The target is 8-oxo-dGTP diphosphatase from Paenibacillus: MSDEPSIPYTLLFIRQGSKLLMLNRDKAPAKGLWNGVGGKLEAGEAPLEGVLREAFEETEIRLAAASFKGIVWWESHGAPAVGMYLFTAELPEDEHYETPRRTEEGLLEWKEIGWVLSDHNLGVGEAIPKYLPAMLNEDCPYIHICRLDRNRMTGYERKKDWMGGGHDQTGAMAQASGGIRNMP

The starting design is a 68-residue minibinder: SEEEELMRALNEVHRELKASLGDPPKTRAAIREYRKVVARMRRAGGLFAPLAKGLASMLDVEQEKANR

Structure prediction before any mutation:
Amino acid sequence: MSDEPSIPYTLLFIRQGSKLLMLNRDKAPAKGLWNGVGGKLEAGEAPLEGVLREAFEETEIRLAAASFKGIVWWESHGAPAVGMYLFTAELPEDEHYETPRRTEEGLLEWKEIGWVLSDHNLGVGEAIPKYLPAMLNEDCPYIHICRLDRNRMTGYERKKDWMGGGHDQTGAMAQASGGIRNMP
Amino acid sequence: SEEEELMRALNEVHRELKASLGDPPKTRAAIREYRKVVARMRRAGGLFAPLAKGLASMLDVEQEKANR
């Protein structure tokens, strides 16, 4: 029997110059946080096919191509693990796409990459700053593993560097209970 | 380890594919080698299987470009 991990979603960051097109979501999961665009693959749909369809549906941008950057795998306490196919795309510098733009999914806005990756950016959560730098700065796709407990990241690893060998992360599940509620 | 060898092989064929773009015969050859690594990843299972699916999707597009 096949024991294949479930990767039902796509996630795309569209870049123009120093900015990424970000979506502030109106609904859970991640309501109120800035993320890339994306959605669920349709039955039989190849990952690249799905990411281009979702991009057009959510932004009306018709992309000729997108660059496959790997996958992110989400391991959350008390929930089935799930993954997303990761993509980037370029919008030419001379193409106008005005933001902010209201959509059914939320608000689209160009955000500076420096802001997205800034330390302690509560607007994007803990995971994006871990995997996005490789997506933007390296050509080869990777496997990213994000471990969460109650919306707090308890671990992250990237399958690329082999000098340190495998990494065994013990979850700090008992420690994660206090994270969000006690923000300064 | 086998995972390390697979990722090293992926990095190598990915670099070769990128270097071959713009030269269709070289691109088609690079894709053939890349697909061998994708097949190894599919057989390895675990998270390599969905990664292989994403790579296959990418290679199909590059194949069409190189053929026309």
């Amino acid at each position: 029997m096949s024991d294949e991990p479930s990767i039902p979603y796509t996630l795309l960051f569209i870049r123009q110059g120093s900015k990424l097109l970000m979506l502030n979501r109106d609904k859970a999961p991640a309501k109120g946080l800035w993320n890339g665009v994306g959605g669920k693959l349709e039955a039989g749909e190849a990952p690249l096919e799905g990411v281009l369809r979702e991009a057009f549906e959510e932004t009306e941008i018709r992309l000729a191509a997108a660059s496959f950057k790997g996958i992110v795998w989400w391991e959350s306490h008390g929930a089935p693990a799930v993954g997303m196919y990761l993509f980037t795309a370029e919008l030419p510098e001379d193409e106008h796409y005005e933001t902010p733009r209201r959509t059914e999914e939320g608000l689209l806005e160009w955000k500076e990459i420096g802001w997205v990756l800034s330390d302690h950016n509560l607007g994007v959560g803990e995971a994006i700053p871990k995997y996005l730098p490789a997506m933007l700065n390296e050509d080869c796709p990777y496997i990213h593993i994000c471990r969460l407990d109650r919306n707090r990241m308890t671990g992250y690893e990237r399958k690329k560097d082999w000098m340190g060998g495998g990494h065994d992360q013990t979850g700090a599940m008992a420690q994660a209970s206090g994270g969000i509620r006690n923000m300064p | 380890s086998e995972e390390e060898e697979l990722m090293r092989a992926l990095n190598e064929v990915h670099r070769e594919l990128k270097a071959s773009l713009g030269d269709p015969p070289k691109t088609r050859a690079a894709i053939r080698e890349y697909r061998k690594v994708v097949a190894r990843m599919r057989r390895a299972g675990g998270l390599f299987a969905p990664l292989a699916k994403g790579l296959a999707s990418m290679l199909d597009v590059e194949q069409e470009k190189a053929n026309r």

The site centres on a largely hydrophobic stretch of the target's strands, including F68, I71, W73, I143 and I145. The binder's third helix lies across it and reaches on to target P47 and L48. Its first helix follows a more polar edge, from target D139, C140 and P141 to K159 and W162.

Every structure and outcome here is computed, and none rests on a binding measurement. Each variant is made from the best design so far, called the parent, and compared with it.

The first swap is E3→M, in the binder's first helix, where the glutamate forms a salt bridge with target K159. The predicted effect on binding is severely detrimental, and the parent stays. The variant cannot be placed reliably on the target, so there are no new contacts to inspect. Trading a polar side chain for a greasy one beside a lysine may be the cause.

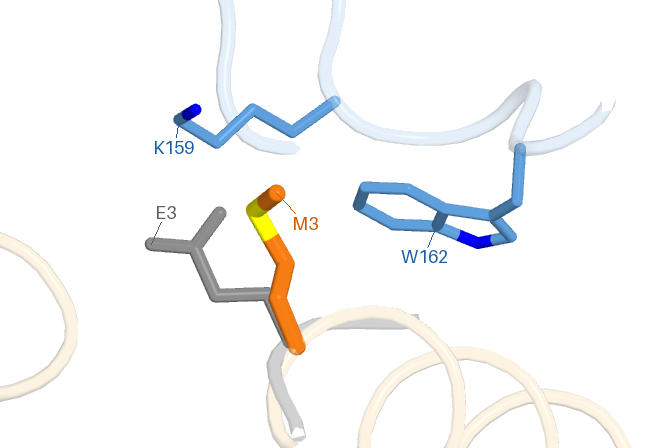
Binder E3→M, laid onto the parent's pose near target K159 and W162, with the old side chain gray, the new one orange and target residues blue. The close-ups each come from a single predicted structure, whose polar contacts are dashed; a bond that most other predictions lack is treated as absent in the text.

In the third helix, L47→I is paired with K53→M. Binder L47 nestles among target P5, I71, W73, I143 and I145, while K53 rests against target P47. Predicted affinity goes down sharply, and neither swap is kept. M53 still meets P47, but I47 loses P5 and I145. Isoleucine branches closer to the backbone than leucine and may fill this patch less well, although the lost lysine charge could also matter.

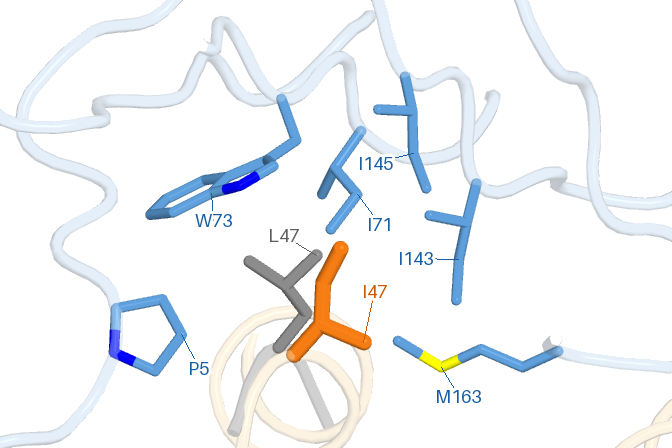
Binder L47→I among target P5, I71, W73, I143 and I145.

L47→Q changes that same leucine in the hydrophobic patch, this time alone. Modelled engagement of the target wanes greatly, so the leucine stays. Q47 retains only target W73 and I143, and a new contact between binder P50 and W73 does not compensate. Glutamine is near leucine in size, but its amide probably pays a price for leaving water to sit among nonpolar groups.

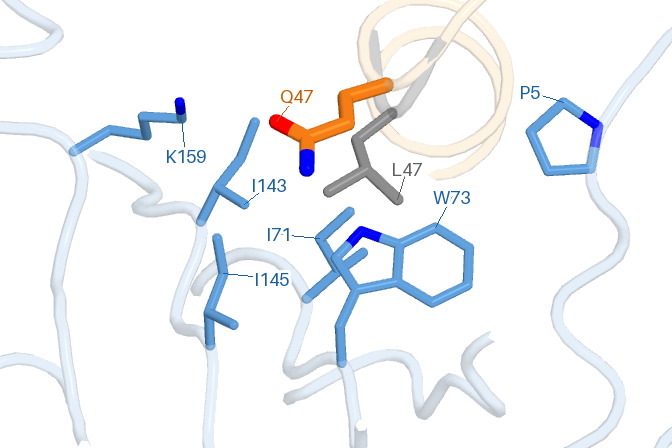
Binder L47→Q with target P5, I71, W73, I143 and I145.

G46→W alters the neighbouring binder loop, where the glycine just grazes target P5. This variant is predicted to engage the target about as strongly as the parent does, and it is not adopted. The tryptophan only brushes target D3, P5 and W73. A large ring seems to add little unless it can settle against a surface.

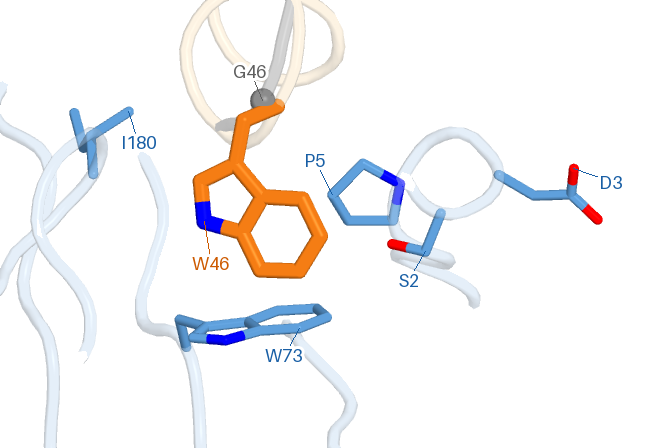
Binder G46→W near target D3, P5 and W73, with the old binder laid onto the new pose.

The next variant combines E4→R and L47→M. Binder E4 lies against target W162, and L47 spans the patch from target P5 to I145. Grafting the pair onto the parent loosens its predicted grip, and both are dropped. R4 finds no steady partner, and M47 misses I145. The binder also shifts, separating its E3 from target K159, its F48 from target I143 and its L51 from target G70. Either swap could be responsible.

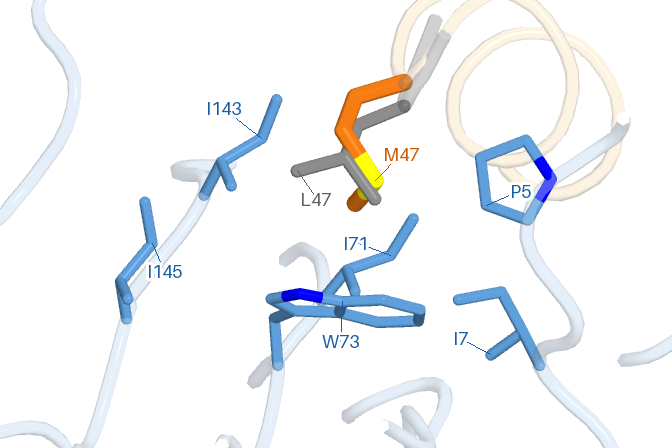
Binder L47→M beside target P5, I7, I71, W73, I143 and I145.

E4→Y comes with S57→L. Binder E4 touches target W162, while S57 sits against target P47 and hydrogen-bonds to the backbone of target L48. What this variant does to predicted binding is reduce it, so the parent stands. Y4 keeps W162, but L57 meets target A46 in place of the serine's partners. In the shifted pose the first helix gains contacts with target F68, P141 and I143, yet binder H14 loses its hydrogen bond to target D139 and binder L10 leaves target C140. Leucine cannot replace a hydroxyl's hydrogen bond, a plausible cost, though neither swap is isolated.

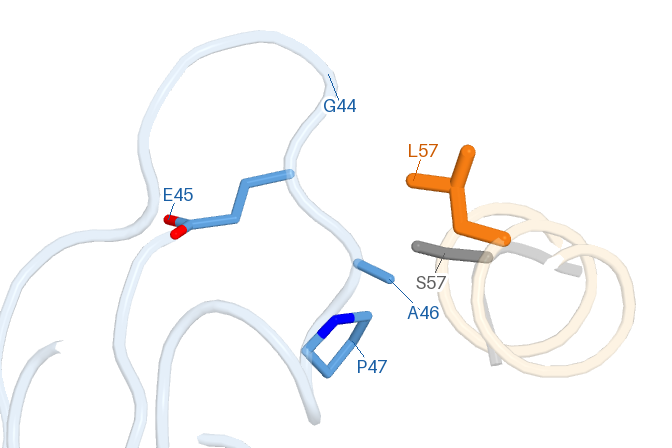
Binder S57→L near target G44, E45, A46 and P47, with the old binder laid onto the new pose.

Farther along the third helix, V61→M replaces a valine that touches target L48. The computed effect on binding is favorable, and this variant becomes the parent. M61 keeps L48 and extends to target A65, so the longer, flexible side chain probably covers nonpolar surface beyond valine's reach. The salt bridge between binder E3 and target K159 disappears, which suggests that it is dispensable.

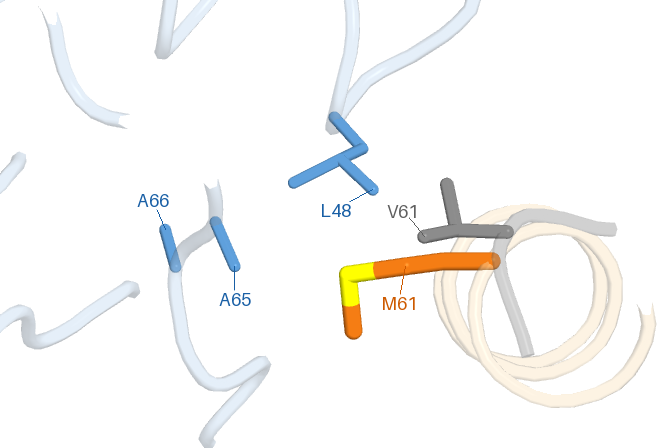
Binder V61→M with target L48, A65 and A66.

E3→Q revisits a glutamate that, in this parent, rests on target W162. Predicted affinity stays about the same, and E3 is retained. Q3 makes only glancing contact with target K159. Set beside the methionine result, this hints that polarity matters more than charge here, although the two swaps start from different parents.

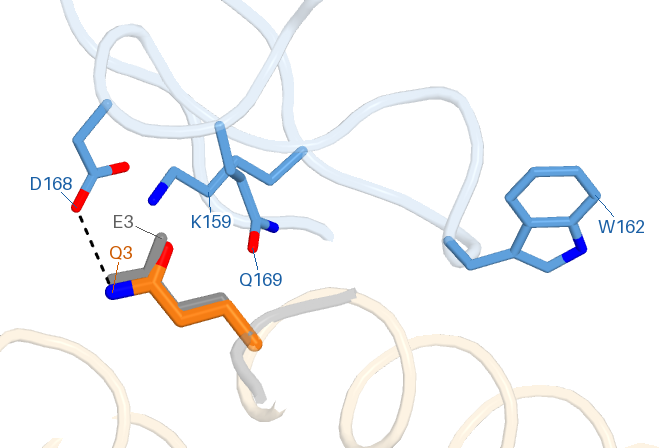
Binder E3→Q near target K159 and W162.

H14→K changes a first-helix histidine that lies against target D139, C140 and P141 and hydrogen-bonds to the D139 backbone. Predicted engagement wanes, and the swap is discarded. K14 scarcely reaches C140. Binder E3 and L10 lose target W162 and C140 respectively, and the backbone of binder P50 loses its hydrogen bond to target Y85. The compact ring likely supplies both a packing face and a well-aimed polar group, which a floppy lysine cannot match.

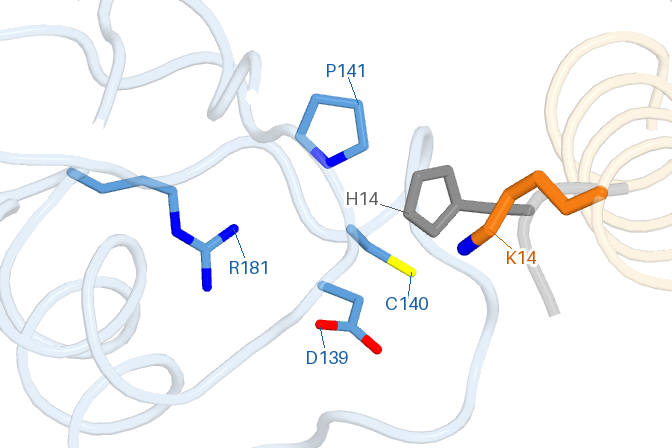
Binder H14→K beside target D139, C140 and P141.

One helical turn away, N11→R replaces an asparagine that now only skims target C140. The variant is predicted to engage the target more strongly than the parent does, and it takes over as parent. R11 lies along target C140 and D161 and forms a salt bridge with D161, while binder E3 slips off target W162 and binder L51 off target G70. Arginine brings both reach and charge, and either could explain the gain.

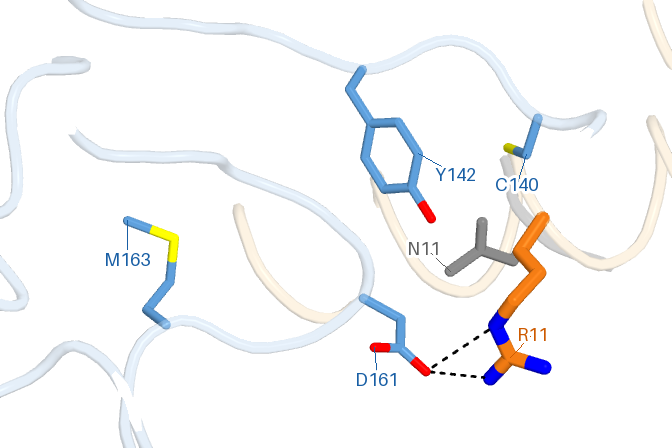
Binder N11→R with target C140, Y142, D161 and M163.

E4→H and L55→V are tried together. Binder E4 currently contacts target W162 and M163, and L55 contacts target F68 and P141. Grafting them onto the parent improves its modelled grip, and both are carried forward. H4 keeps only W162 and V55 only F68. Elsewhere, binder M7 gains target Y142 and binder L51 regains target G70, while the hydrogen bond from binder P50 to target Y85 goes. The helices may settle more comfortably, but the contacts do not clearly explain the gain, and neither swap can take the credit alone.

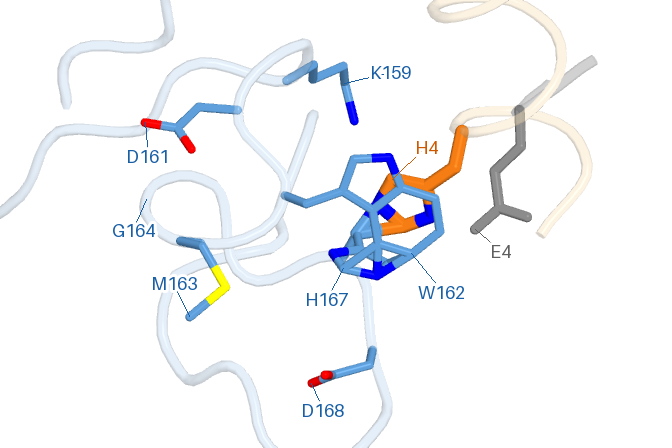
Binder E4→H near target K159, D161, W162 and M163.

L47→A trims the leucine that touches target P5, I71, W73, I143 and I145. Relative to the parent, this reduces predicted binding, and L47 stays. A47 reaches only I143, and binder P50 loses target P5. Binder H4 picks up target M163 and R11 recovers a salt bridge to target D161, but these do not make up the difference. A methyl group is apparently too small for the patch, even though it is nonpolar.

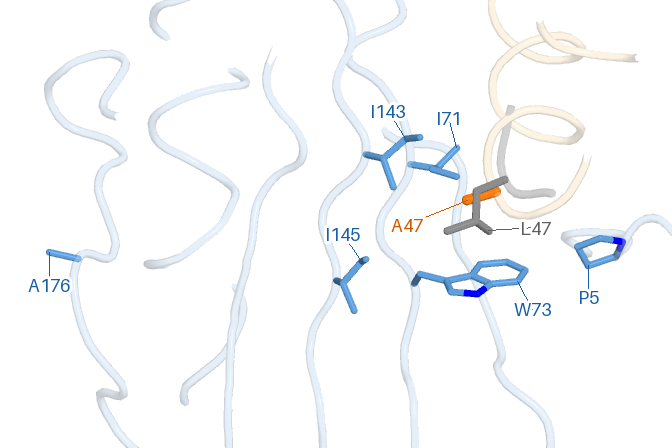
Binder L47→A among target P5, I71, W73, I143 and I145.

Another variant joins R11→I with K53→R. In the parent, binder R11 touches target C140 and K160, close to that lysine's like charge, and K53 leans on target P47. The predicted effect is neutral, and the parent is kept. I11 contacts target C140, Y142 and D161, while R53 holds P47 and adds a salt bridge to target E4. Position 11 may manage with packing alone, or the swaps may offset each other.

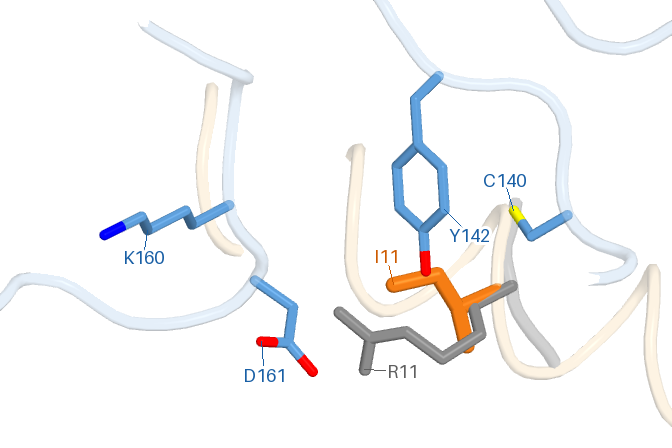
Binder R11→I with target C140, Y142, K160 and D161.

K53→R is then made alone, again replacing the lysine beside target P47. Predicted affinity holds about level, so K53 remains. R53 keeps P47, bridges to target E4 and hydrogen-bonds to target Y85. Such exposed polar links may gain little because water competes for them. Since this swap is neutral alone, isoleucine at binder position 11 looks roughly as good as arginine, pointing to packing more than charge there.

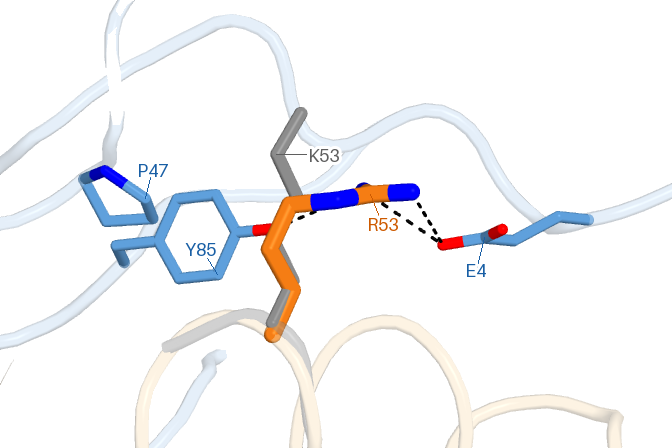
Binder K53→R beside target E4, P47 and Y85.

R8→Y changes a first-helix arginine that lightly brushes target W162. Computed engagement persists essentially unchanged, and the swap is left behind. Y8 only skirts target D161 and W162, although binder E3 gains contact with target K159 and R11 bridges to D161. Position 8 seems too peripheral for an aromatic ring to help.

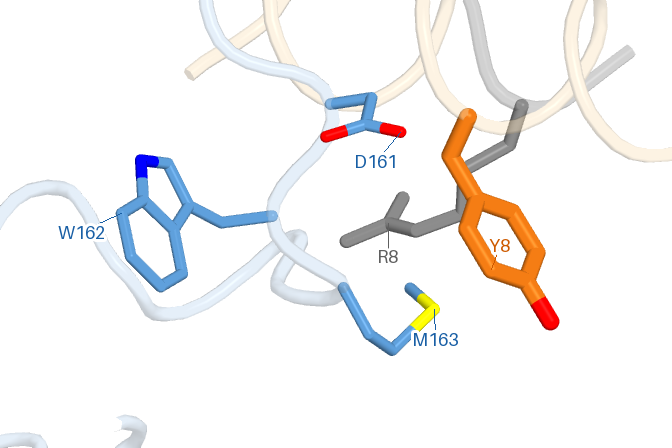
Binder R8→Y near target D161, W162 and M163.

R11→K is combined with L47→F. Binder R11 lies against target C140 and K160, and L47 occupies the hydrophobic patch. This variant is expected to engage the target less strongly than the parent does, and it is set aside. K11 touches only C140, and F47 keeps the leucine's partners except target I145. Binder P50 gains contacts with target E4 and Y85, but binder M7 loses target Y142 and F48 loses target I143. The blame cannot be divided, though every replacement of L47 tried loses I145, which suggests a need for leucine's shape.

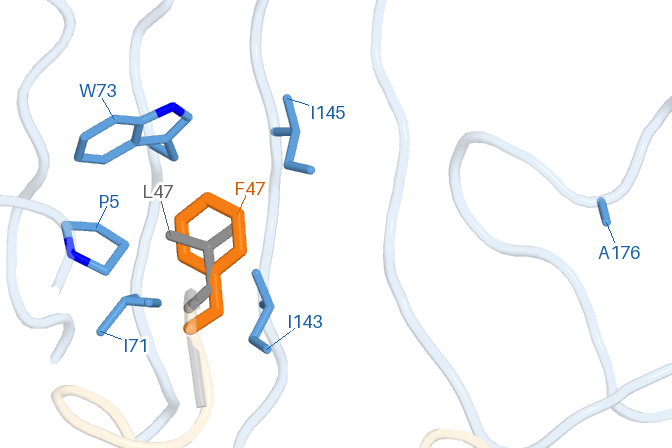
Binder L47→F among target P5, I71, W73, I143 and I145.

R8→N shortens the arginine at the fringe of target W162. Grafting it onto the parent leaves the predicted grip about the same, and R8 stays. N8 settles against target D161, and binder E3 against target K159. As with tyrosine, the new contacts bring no evident benefit, consistent with a tolerant position at the rim.

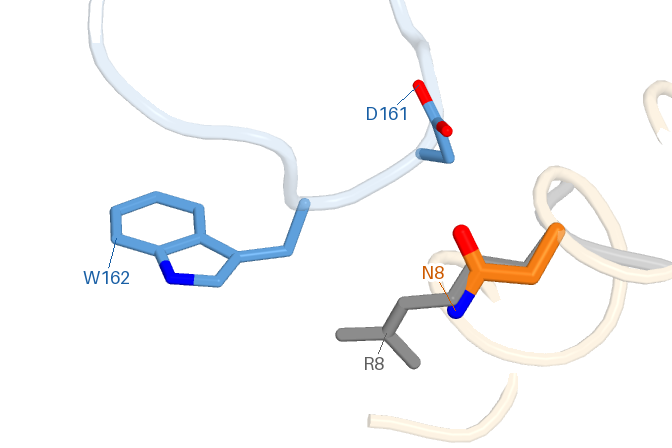
Binder R8→N with target D161 and W162.

The best design overall carries E4→H, N11→R, L55→V and V61→M. It is predicted to bind far better than the starting design, with a confidently modelled interface, and its sequence is: SEEHELMRALREVHRELKASLGDPPKTRAAIREYRKVVARMRRAGGLFAPLAKGVASMLDMEQEKANR

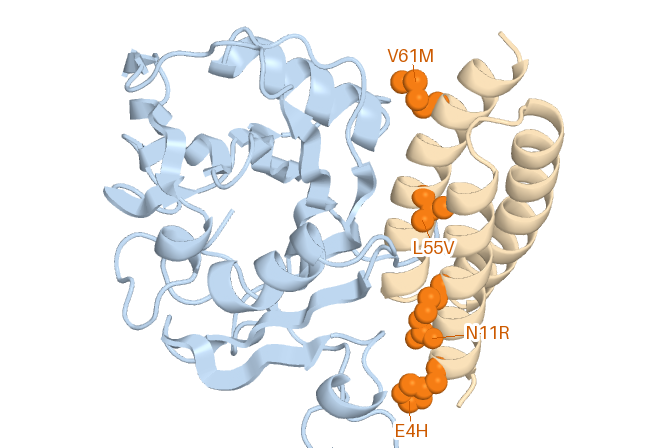
The whole final complex, with the target pale blue, the binder pale orange and the side chains that differ from the start shown as orange spheres.

Against this target, the predictions favor a closely fitted hydrophobic face on the binder's third helix. Its centre is leucine at 47, reaching target P5, I71, W73, I143 and I145, flanked by binder F48, P50 and L51. A long nonpolar side chain suits position 61 beside target L48. Valine at 55 on target F68 is favored in company with histidine at 4 on target W162. A small hydrogen-bonding residue at 57 looks worth keeping, though that evidence also comes from a paired swap.

On the first helix, the predictions favor histidine at 14 against the target's D139 to P141 loop, and a side chain at 11 that packs on target C140 and reaches K160 or D161, as arginine and isoleucine do. Binder position 8 is tolerant, and 53 takes lysine or arginine about equally well. They argue against shrinking, reshaping or adding polarity to binder L47, and against lysine at 14 or methionine at 3. Extra bulk or salt bridges at the rim bring little predicted benefit, so the fit of the central side chains comes first.